# Reading a Minibinder Interface on an SRPBCC Family Protein

The target is an SRPBCC family protein from *Agrococcus*, possibly one domain of a longer chain. The binder is a 75-residue minibinder made of three helices. Every structure and ranking below is a prediction model's opinion of the interface; nothing was measured at the bench.

Target sequence: MTQRATVWLTDWQVGDTGLAAAPGIEVEWRLSAPDVWTARLFGDPRSIDFELDTEVDAVPGRAVIVTRGLVEDVECVRVTRSPDGAAVDGSATTERVRSTLEMLEGDVMGYLVRLRVDAMTPDVT

Starting design: MPRLNFTREEKREAFRAVRGEFREIIAELKREGRIELAKEVAYLWLDKRDELLRLYLNNPEEALAVIEAIKEAIR

Folding the sequences together gives this model.
């Protein structure tokens, strides 16, 4: 049985790392449990299994799983924002894109990346 | 009238600047032995980073003032 996982990435993390994800690319990412805030962006329930963790040193004791997998699909996520810039709960829309590096118009908040999981290893720190 | 669209370079610079401020606050709290407060600040960063980063890109003085207010509140 093939194990699959949906991973949330913020566009801030992509900008910071230059992280490339596209169908057919194999990745090895540090993943943590998704924040409940992320789930509130979508009007319909979304199954988000993990969040990319580039902040592991900031949160003492946060569990991290190093995950190797093949990218099967990438969607960008856009939201509606209130006048103060806050994302409106339930406003997220998705659009399939070619990669996290695609030049996209509009206010992209992040990405949903679907992985076919090859290996998962708890990060001992 | 706030900008909503930023280049990747603008996002990278803002992310590193604001995250750097939070990392320093958290590191100091850890050195003082205040681990639970360090966790609270870390979770505050994760919860508010999108809003604060966008504020920084539109008005860096205001964003840094928010960060200074956090520092004062935890002193």
């Amino acid at each position: 049985m093939t194990q699959r996982a949906t991973v949330w990435l913020t566009d801030w993390q992509v900008g910071d790392t230059g992280l490339a994800a596209a169908p057919g690319i194999e990745v090895e990412w540090r993943l943590s449990a998704p924040d409940v805030w992320t789930a509130r962006l979508f009007g319909d329930p979304r199954s988000i299994d993990f969040e990319l963790d580039t902040e592991v040193d900031a949160v003492p004791g946060r569990a991290v799983i190093v995950t190797r997998g093949l990218v099967e699909d990438v969607e960008c996520v856009r939201v509606t924002r209130s006048p103060d810039g806050a994302a409106v709960d339930g406003s997220a829309t998705t659009e399939r894109v070619r990669s996290t590096l695609e030049m996209l118009e509009g206010d992209v908040m992040g990405y949903l990346v679907r992985l076919r999981v090859d290996a998962m290893t708890p990060d001992v720190t | 009238m706030p900008r909503l669209n930023f280049t990747r370079e603008e996002k990278r610079e803002a992310f590193r600047a604001v995250r750097g401020e939070f990392r320093e606050i958290i590191a100091e709290l850890k050195r003082e032995g205040r681990i639970e407060l360090a966790k609270e600040v870390a979770y505050l960063w994760l919860d508010k980073r999108d809003e604060l980063l966008r504020l920084y890109l539109n008005n860096p003085e205001e964003a840094l003032a928010v960060i200074e207010a956090i520092k004062e509140a935890i002193r």

In the starting model, helices 1 and 2 lie against the target while helix 3 stays off it. Helix 1 supplies mostly positive charge: the binder's Arg8, Lys11, Arg16, Arg19 and Arg23 pair with the target's acids Asp11, Asp16, Glu55 and Asp57. Helix 2 mixes chemistries. Its Leu53 and Leu57 rest on the target's Trp12, Asp50 hydrogen-bonds to Trp12 and pairs with Arg81, and Arg49 pairs with Glu51 and Glu55. Near the far end of the site, Lys39, Ala42 and Tyr43 meet the target's Val59 and Pro60.

Each mutant below was built on the best design so far and compared with it.

## 1. Arg19 to Leu

This mutant carried one substitution, in helix 1: Arg19 to Leu. It ranked lower, so the starting design stayed the best so far. Arg19 had formed salt bridges with the target's Asp16 and Glu55; Leu19 only rested against Glu55. The likely reason is charge, since leucine cannot pair with either acid.

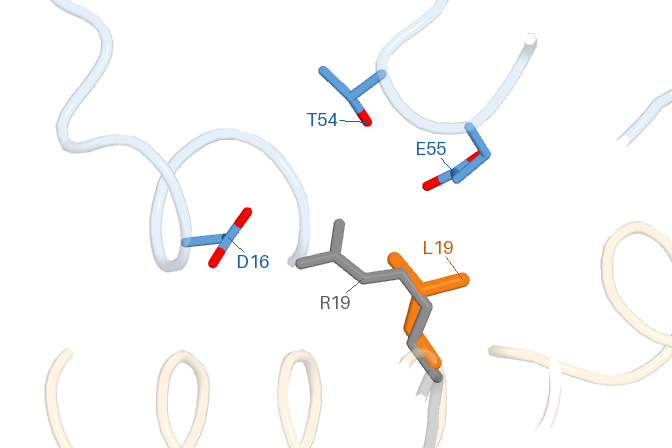
Arg19 to Leu, with the old side chain in gray, the new one in orange and the target's Asp16, Thr54 and Glu55 in blue. These views use one predicted model apiece and draw its polar contacts as dashes; the text counts only contacts that most of the models share.

## 2. Asp47 to Gly

The single substitution here was Asp47 to Gly, in helix 2. Predicted affinity was higher, and this mutant became the best design so far. Asp47 had only grazed the target's Trp37, and Gly47 made equally light contact with Trp37 and Asp35. Little was gained by touch, so the benefit may come from removing a negative charge close to the target's own Asp35.

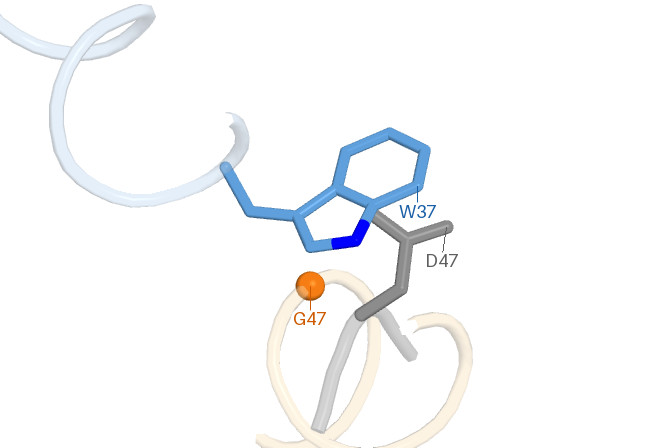
Asp47 to Gly beside the target's Trp37.

## 3. Lys39 to Tyr, Leu46 to Lys, Ile74 to Val

Two substitutions fell in helix 2, Lys39 to Tyr and Leu46 to Lys, and one in helix 3, Ile74 to Val. The mutant ranked far lower and was not kept. The model also docked the binder differently. Tyr39 left Pro60 for the target's Trp8, Thr10, Trp37 and Met109, while Lys46 swapped Leu46's contact with Glu55 for a salt bridge with Asp11 and a hydrogen bond to the backbone of Val108. Residue 74 touched nothing before or after. With the whole pose moved, no single substitution can be blamed.

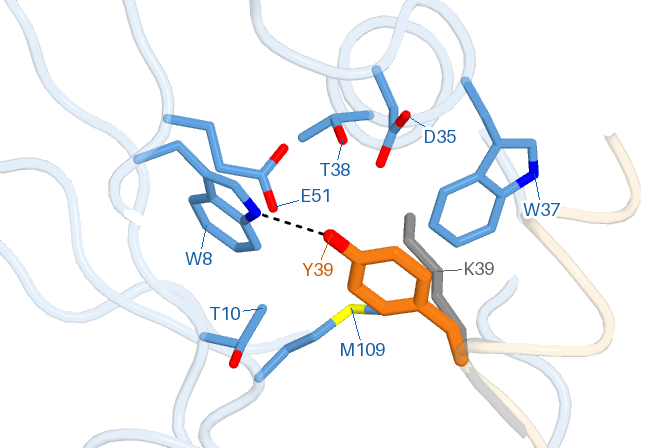
Lys39 to Tyr, with the old binder laid onto the new pose, near the target's Trp8, Thr10, Asp35, Trp37, Thr38, Glu51 and Met109.

## 4. Glu13 to Ile, Glu36 to Asp, Leu46 to Lys

This mutant combined Glu13 to Ile in helix 1 with Glu36 to Asp and Leu46 to Lys in helix 2. Its predicted affinity was essentially unchanged, and the best design so far stayed in place. Residues 13 and 36 had no lasting contact in either version. Lys46 exchanged a contact with the target's Glu55 for salt bridges with Asp35 and Glu51, but it also sat near the positive Arg62. That repulsion may have offset some of the new attraction.

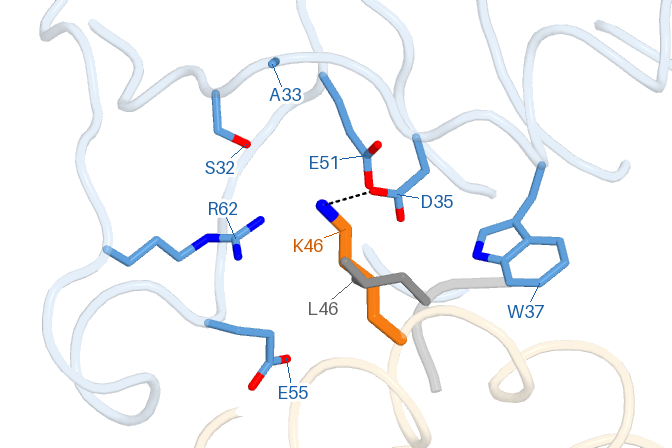
Leu46 to Lys among the target's Ser32, Ala33, Asp35, Trp37, Glu51, Glu55 and Arg62.

## 5. Gly47 to Met

Position 47 was tested again, alone, with Gly47 to Met. The mutant ranked level with the best design so far and was not carried forward. Met47 lay against the target's Trp37, which Gly47 had only brushed, and the binder's Leu46 reached Trp37 too. The added contact brought no predicted gain, and the contacts don't show why.

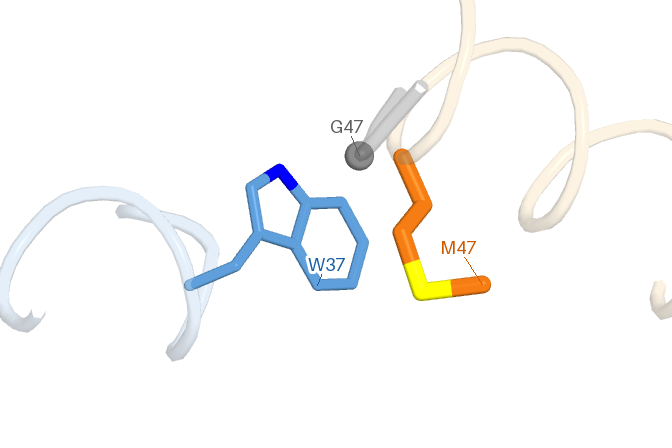
Gly47 to Met beside the target's Trp37.

## 6. Lys39 to Phe, Arg49 to Gln, Glu51 to Pro, Ala63 to Phe

Three substitutions were in helix 2, Lys39 to Phe, Arg49 to Gln and Glu51 to Pro; the fourth, Ala63 to Phe, was in helix 3. The modelled interaction was about as strong as before, so the best design so far did not change. Phe39 kept the contact with the target's Pro60. Gln49 lost the salt bridges with Glu51 and Glu55, Pro51 lost its contact with Ala86, and residue 63 stayed clear of the target. Meanwhile the binder's Leu4, Asn5 and Phe6 gained contacts with Asp107 and Trp12, which may have balanced the losses.

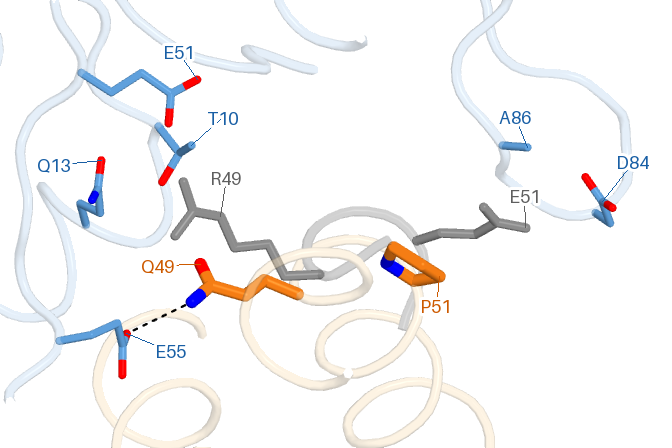
Arg49 to Gln and Glu51 to Pro near the target's Thr10, Gln13, Glu51, Glu55, Asp84 and Ala86.

## 7. Leu46 to Glu

Here Leu46 to Glu was the only substitution. It ranked lower, and Leu46 was retained. Glu46 gave up the contact with the target's Glu55 and formed a salt bridge with Arg62, but it also came close to Asp35. Repulsion from this acid-rich patch plausibly outweighed the one new pairing.

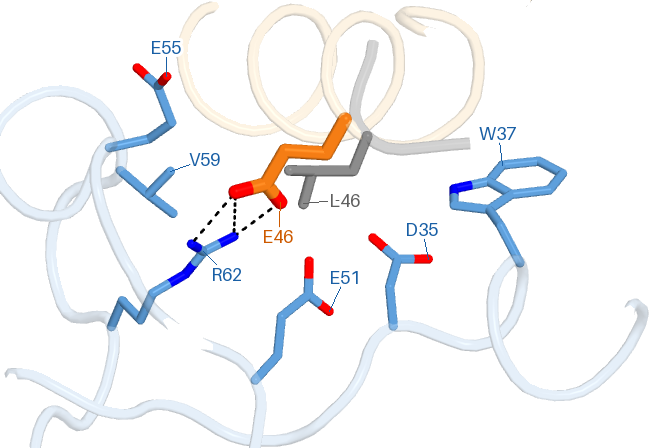
Leu46 to Glu among the target's Asp35, Trp37, Glu51, Glu55, Val59 and Arg62.

## 8. Arg23 to Pro, Ile35 to His, Lys39 to Leu, Arg49 to Gln

This mutant joined Arg23 to Pro in helix 1 with Ile35 to His, Lys39 to Leu and Arg49 to Gln in helix 2. Predicted affinity was far lower, and the mutant was dropped. Arg23 had hydrogen-bonded to the backbone of the target's Thr54 and paired with Glu55; Pro23 did neither. His35 lost Ile35's contact with Pro60, Leu39 moved from Pro60 to Val59, and Gln49 lost its links to Glu51 and Glu55. Losing two arginines that faced acids probably hurt, though the four effects cannot be separated.

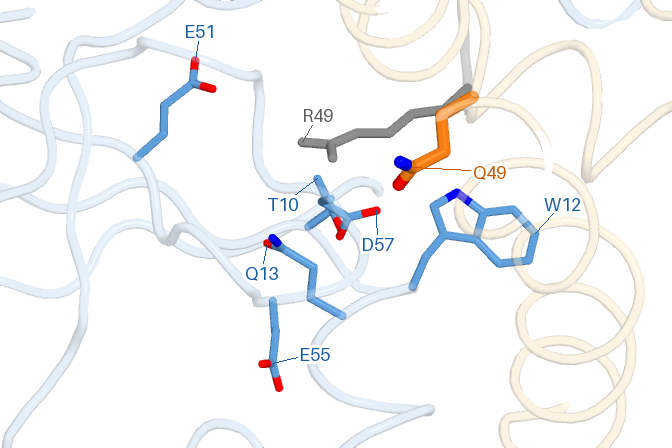
Arg49 to Gln near the target's Thr10, Trp12, Gln13, Glu51, Glu55 and Asp57.

## 9. Leu4 to Phe, Ala42 to Ile, Tyr43 to Phe, Asp50 to Ala

Leu4 to Phe lay in the N-terminal loop; Ala42 to Ile, Tyr43 to Phe and Asp50 to Ala were in helix 2. The mutant ranked far lower, leaving the best design so far as it was. The model could not settle on a binding arrangement, so there are no new contacts to read. Beforehand, Ala42 and Tyr43 had covered the target's Val59, and Asp50 had held Trp12 and Arg81. Alanine cannot replace Asp50's charge, which may have contributed, but the substitutions were not tested apart.

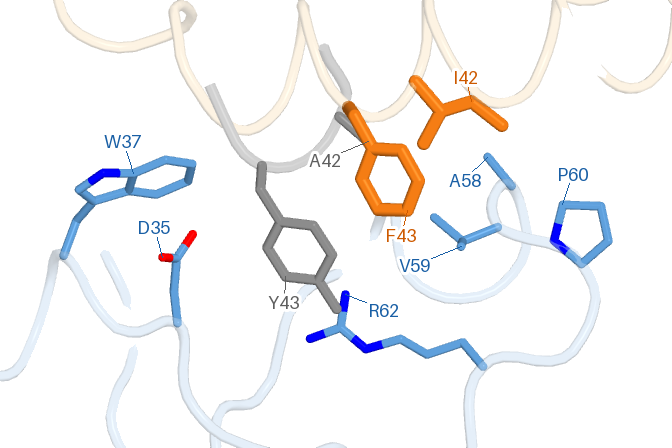
Ala42 to Ile and Tyr43 to Phe near the target's Asp35, Trp37, Ala58, Val59, Pro60 and Arg62.

## 10. Leu57 to Arg

Leu57 to Arg, late in helix 2, was made by itself. The modelled interaction became far weaker, and Leu57 stayed. Leu57 had rested on the target's Trp12, whereas Arg57 scarcely reached it. Phe6, Arg8 and Lys11 picked up new contacts, but Arg8 lost its hydrogen bond to the backbone of Thr100. A likely reason is that a long, charged side chain is a poor substitute for a greasy one against Trp12.

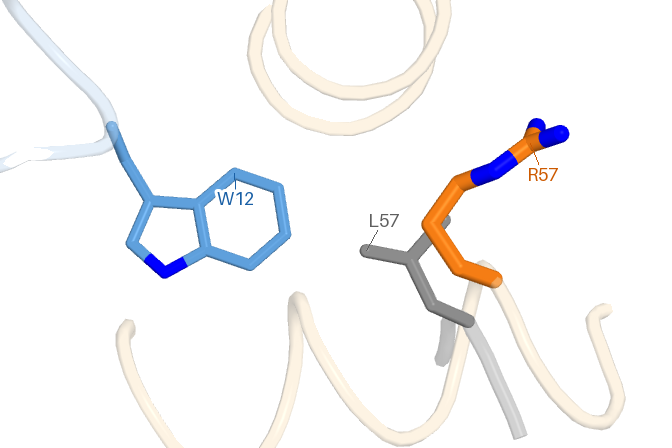
Leu57 to Arg beside the target's Trp12.

## 11. Leu4 to Arg, Phe15 to Tyr, Arg19 to Lys, Leu46 to Phe

The substitutions were Leu4 to Arg in the loop, Phe15 to Tyr and Arg19 to Lys in helix 1, and Leu46 to Phe in helix 2. Together they ranked lower and were not adopted. Arg4 touched the target's Asp107 as faintly as Leu4 had. Tyr15 kept its contacts with Trp12 and Asp16 and added a hydrogen bond to Glu55. Lys19 paired with Glu55 but lost the salt bridge with Asp16, while Phe46 spread over Glu55, Val59 and Arg62. The lost Asp16 pairing is one possible cause; the contacts do not settle it.

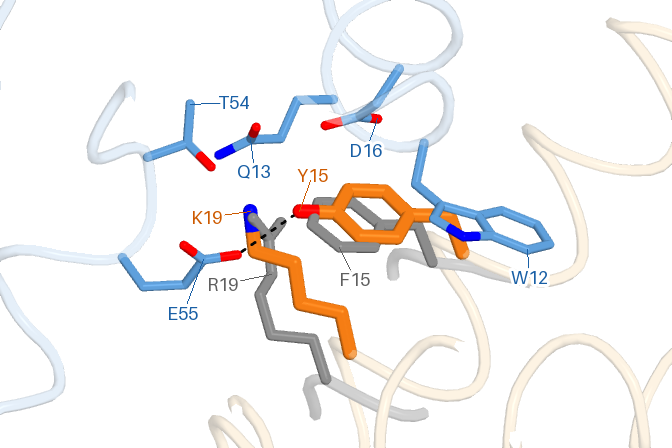
Phe15 to Tyr and Arg19 to Lys near the target's Trp12, Gln13, Asp16, Thr54 and Glu55.

## 12. Lys30 to Val, Lys39 to Tyr, Leu46 to Lys

This mutant paired Lys30 to Val, in helix 1, with Lys39 to Tyr and Leu46 to Lys in helix 2. It ranked higher, and all three substitutions were carried forward in the new best design so far. Val30 still met the target's Pro60. Tyr39 moved from Pro60 to Arg62, and Lys46 kept touching Glu55 while adding a salt bridge with Asp53. Asn5 and Lys11 also gained hydrogen bonds to the backbones of Asp107 and Val108, although Ala42 and Tyr43 let go of Val59. Positive charge at 46 suits the nearby acids, but the gain belongs to the set.

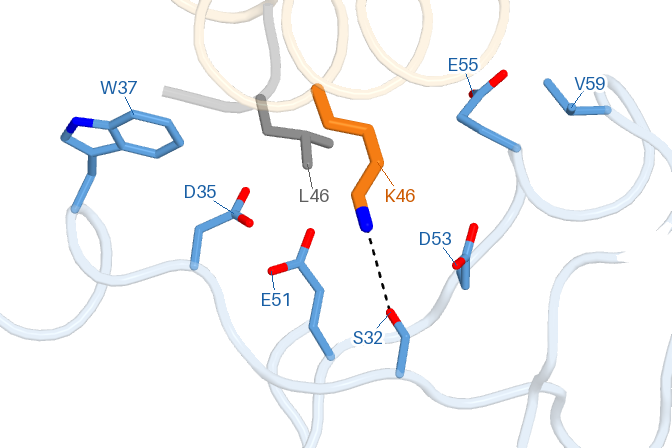
Leu46 to Lys among the target's Ser32, Asp35, Trp37, Glu51, Asp53, Glu55 and Val59.

## 13. Asn5 to His, Lys11 to Ile, Arg12 to Met, Arg16 to Lys

Asn5 to His was in the loop, and Lys11 to Ile, Arg12 to Met and Arg16 to Lys were in helix 1. Predicted affinity dropped far below that of the best design so far, which was kept. Again the model found no reliable placement. Previously Lys11 had paired with the target's Asp11 and Arg16 with Asp16, while Arg12 lay along Gly15 and Asp16. Removing two positive charges from this acidic edge is a plausible cause, but it cannot be isolated.

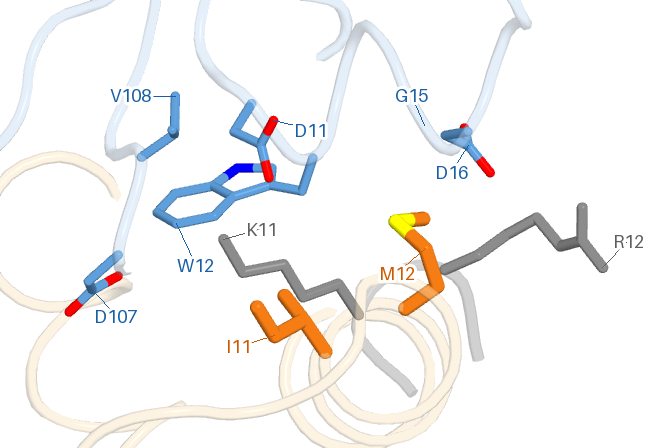
Lys11 to Ile and Arg12 to Met near the target's Asp11, Trp12, Gly15, Asp16, Asp107 and Val108.

## 14. Glu51 to Asp

Glu51 to Asp, in helix 2, was tried alone. It ranked about the same and was not carried forward. Glu51 no longer had a lasting contact, and Asp51 just met the target's Ala86. Elsewhere, Arg23 lost its hydrogen bond to the backbone of Thr54. The two side chains carry the same charge, which fits the small effect.

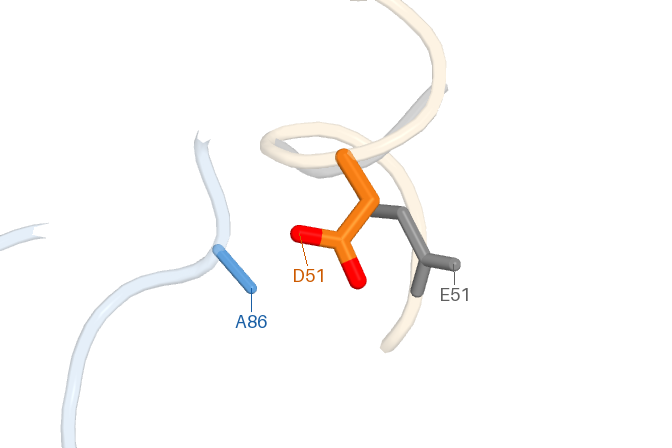
Glu51 to Asp near the target's Ala86.

## 15. Lys48 to Gly, Glu51 to Asp, Leu64 to Tyr, Ile70 to Val

Lys48 to Gly and Glu51 to Asp were in helix 2, with Leu64 to Tyr and Ile70 to Val in helix 3. The mutant was predicted to bind more strongly, and it became the best design so far with all four substitutions. Only Asp51 met the target, lightly, at Ala86. Tyr39 gained Val56 and Lys46 gained a salt bridge with Glu51, while Arg23 and Arg49 each lost one. Direct contacts do not explain the improvement.

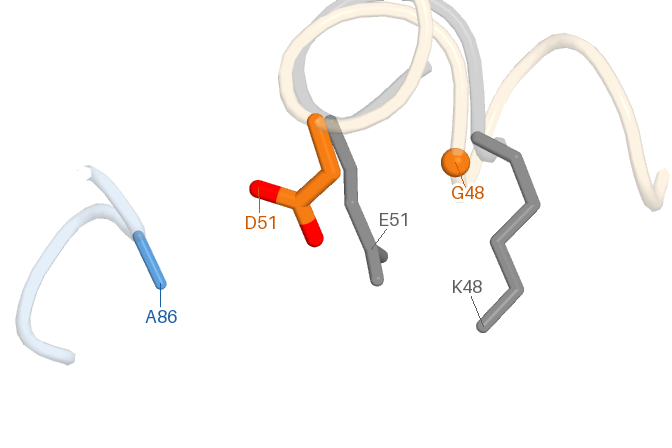
Glu51 to Asp and Lys48 to Gly near the target's Ala86.

## 16. Arg49 to Pro

One substitution was made in helix 2: Arg49 to Pro. Its rank was lower, so Arg49 remained. Arg49 had paired with the target's Glu55; Pro49 touched nothing. Arg19 and Arg23 gained salt bridges with Asp16 and Glu55, but Lys11 lost its own with Asp107. Proline carries no charge and fits poorly inside a helix, so either property could be responsible.

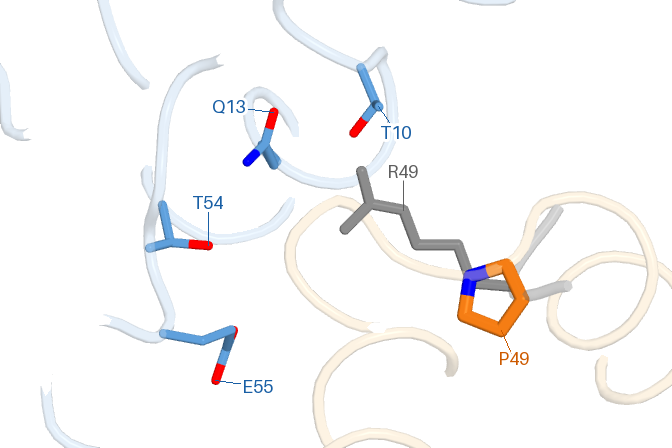
Arg49 to Pro near the target's Thr10, Gln13, Thr54 and Glu55.

## 17. Met1 to Ala

The substitution was Met1 to Ala, at the start of the N-terminal loop. Predicted affinity held steady, and the best design so far was unchanged. Met1 had made only slight contact with the target's Pro83, and Ala1 made none. So weak a contact probably had little to lose.

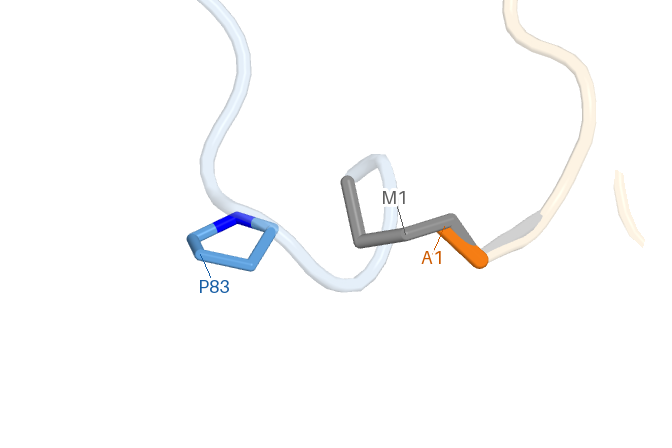
Met1 to Ala near the target's Pro83.

## The best design overall

The overall best was mutant 15, predicted to rank far above the starting design. It carries Lys30 to Val, Lys39 to Tyr, Leu46 to Lys, Asp47 to Gly, Lys48 to Gly, Glu51 to Asp, Leu64 to Tyr and Ile70 to Val.

Final design: MPRLNFTREEKREAFRAVRGEFREIIAELVREGRIELAYEVAYLWKGGRDDLLRLYLNNPEEAYAVIEAVKEAIR

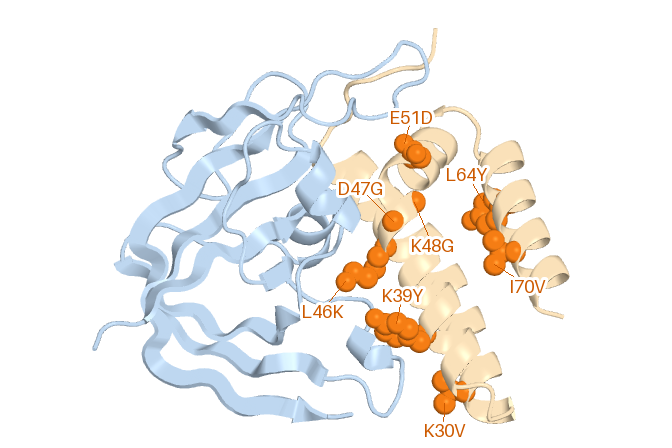
The whole final complex, with the target in pale blue, the binder in pale orange and the side chains that differ from the start as orange spheres.

## What this target wants from a binder

The predictions favor a positively charged helix 1 facing the target's acids. Arg19 has the clearest support: leucine alone ranked lower, and lysine did so within a group. Lys11, Arg12, Arg16 and Arg23 make fitting contacts, but they were changed only in groups.

On helix 2, position 57 wants a greasy side chain against Trp12, and arginine there is best avoided. Position 49 favors arginine over proline; glutamine gave mixed results in groups. At 46, avoid glutamate. Lysine suits the surrounding acids and belongs to the best design, though its effect varied with its partners. Position 47 does better without aspartate, and glycine and methionine were predicted equal. Asp50 is worth keeping for Trp12 and Arg81, with the caution that it was never tested alone.

Tyrosine at 39 appeared in both a poor mutant and a good one, so its value depends on context. Finally, contact alone is an incomplete guide: Met47 added some without a predicted gain, while mutant 15 improved mostly through changes away from the target.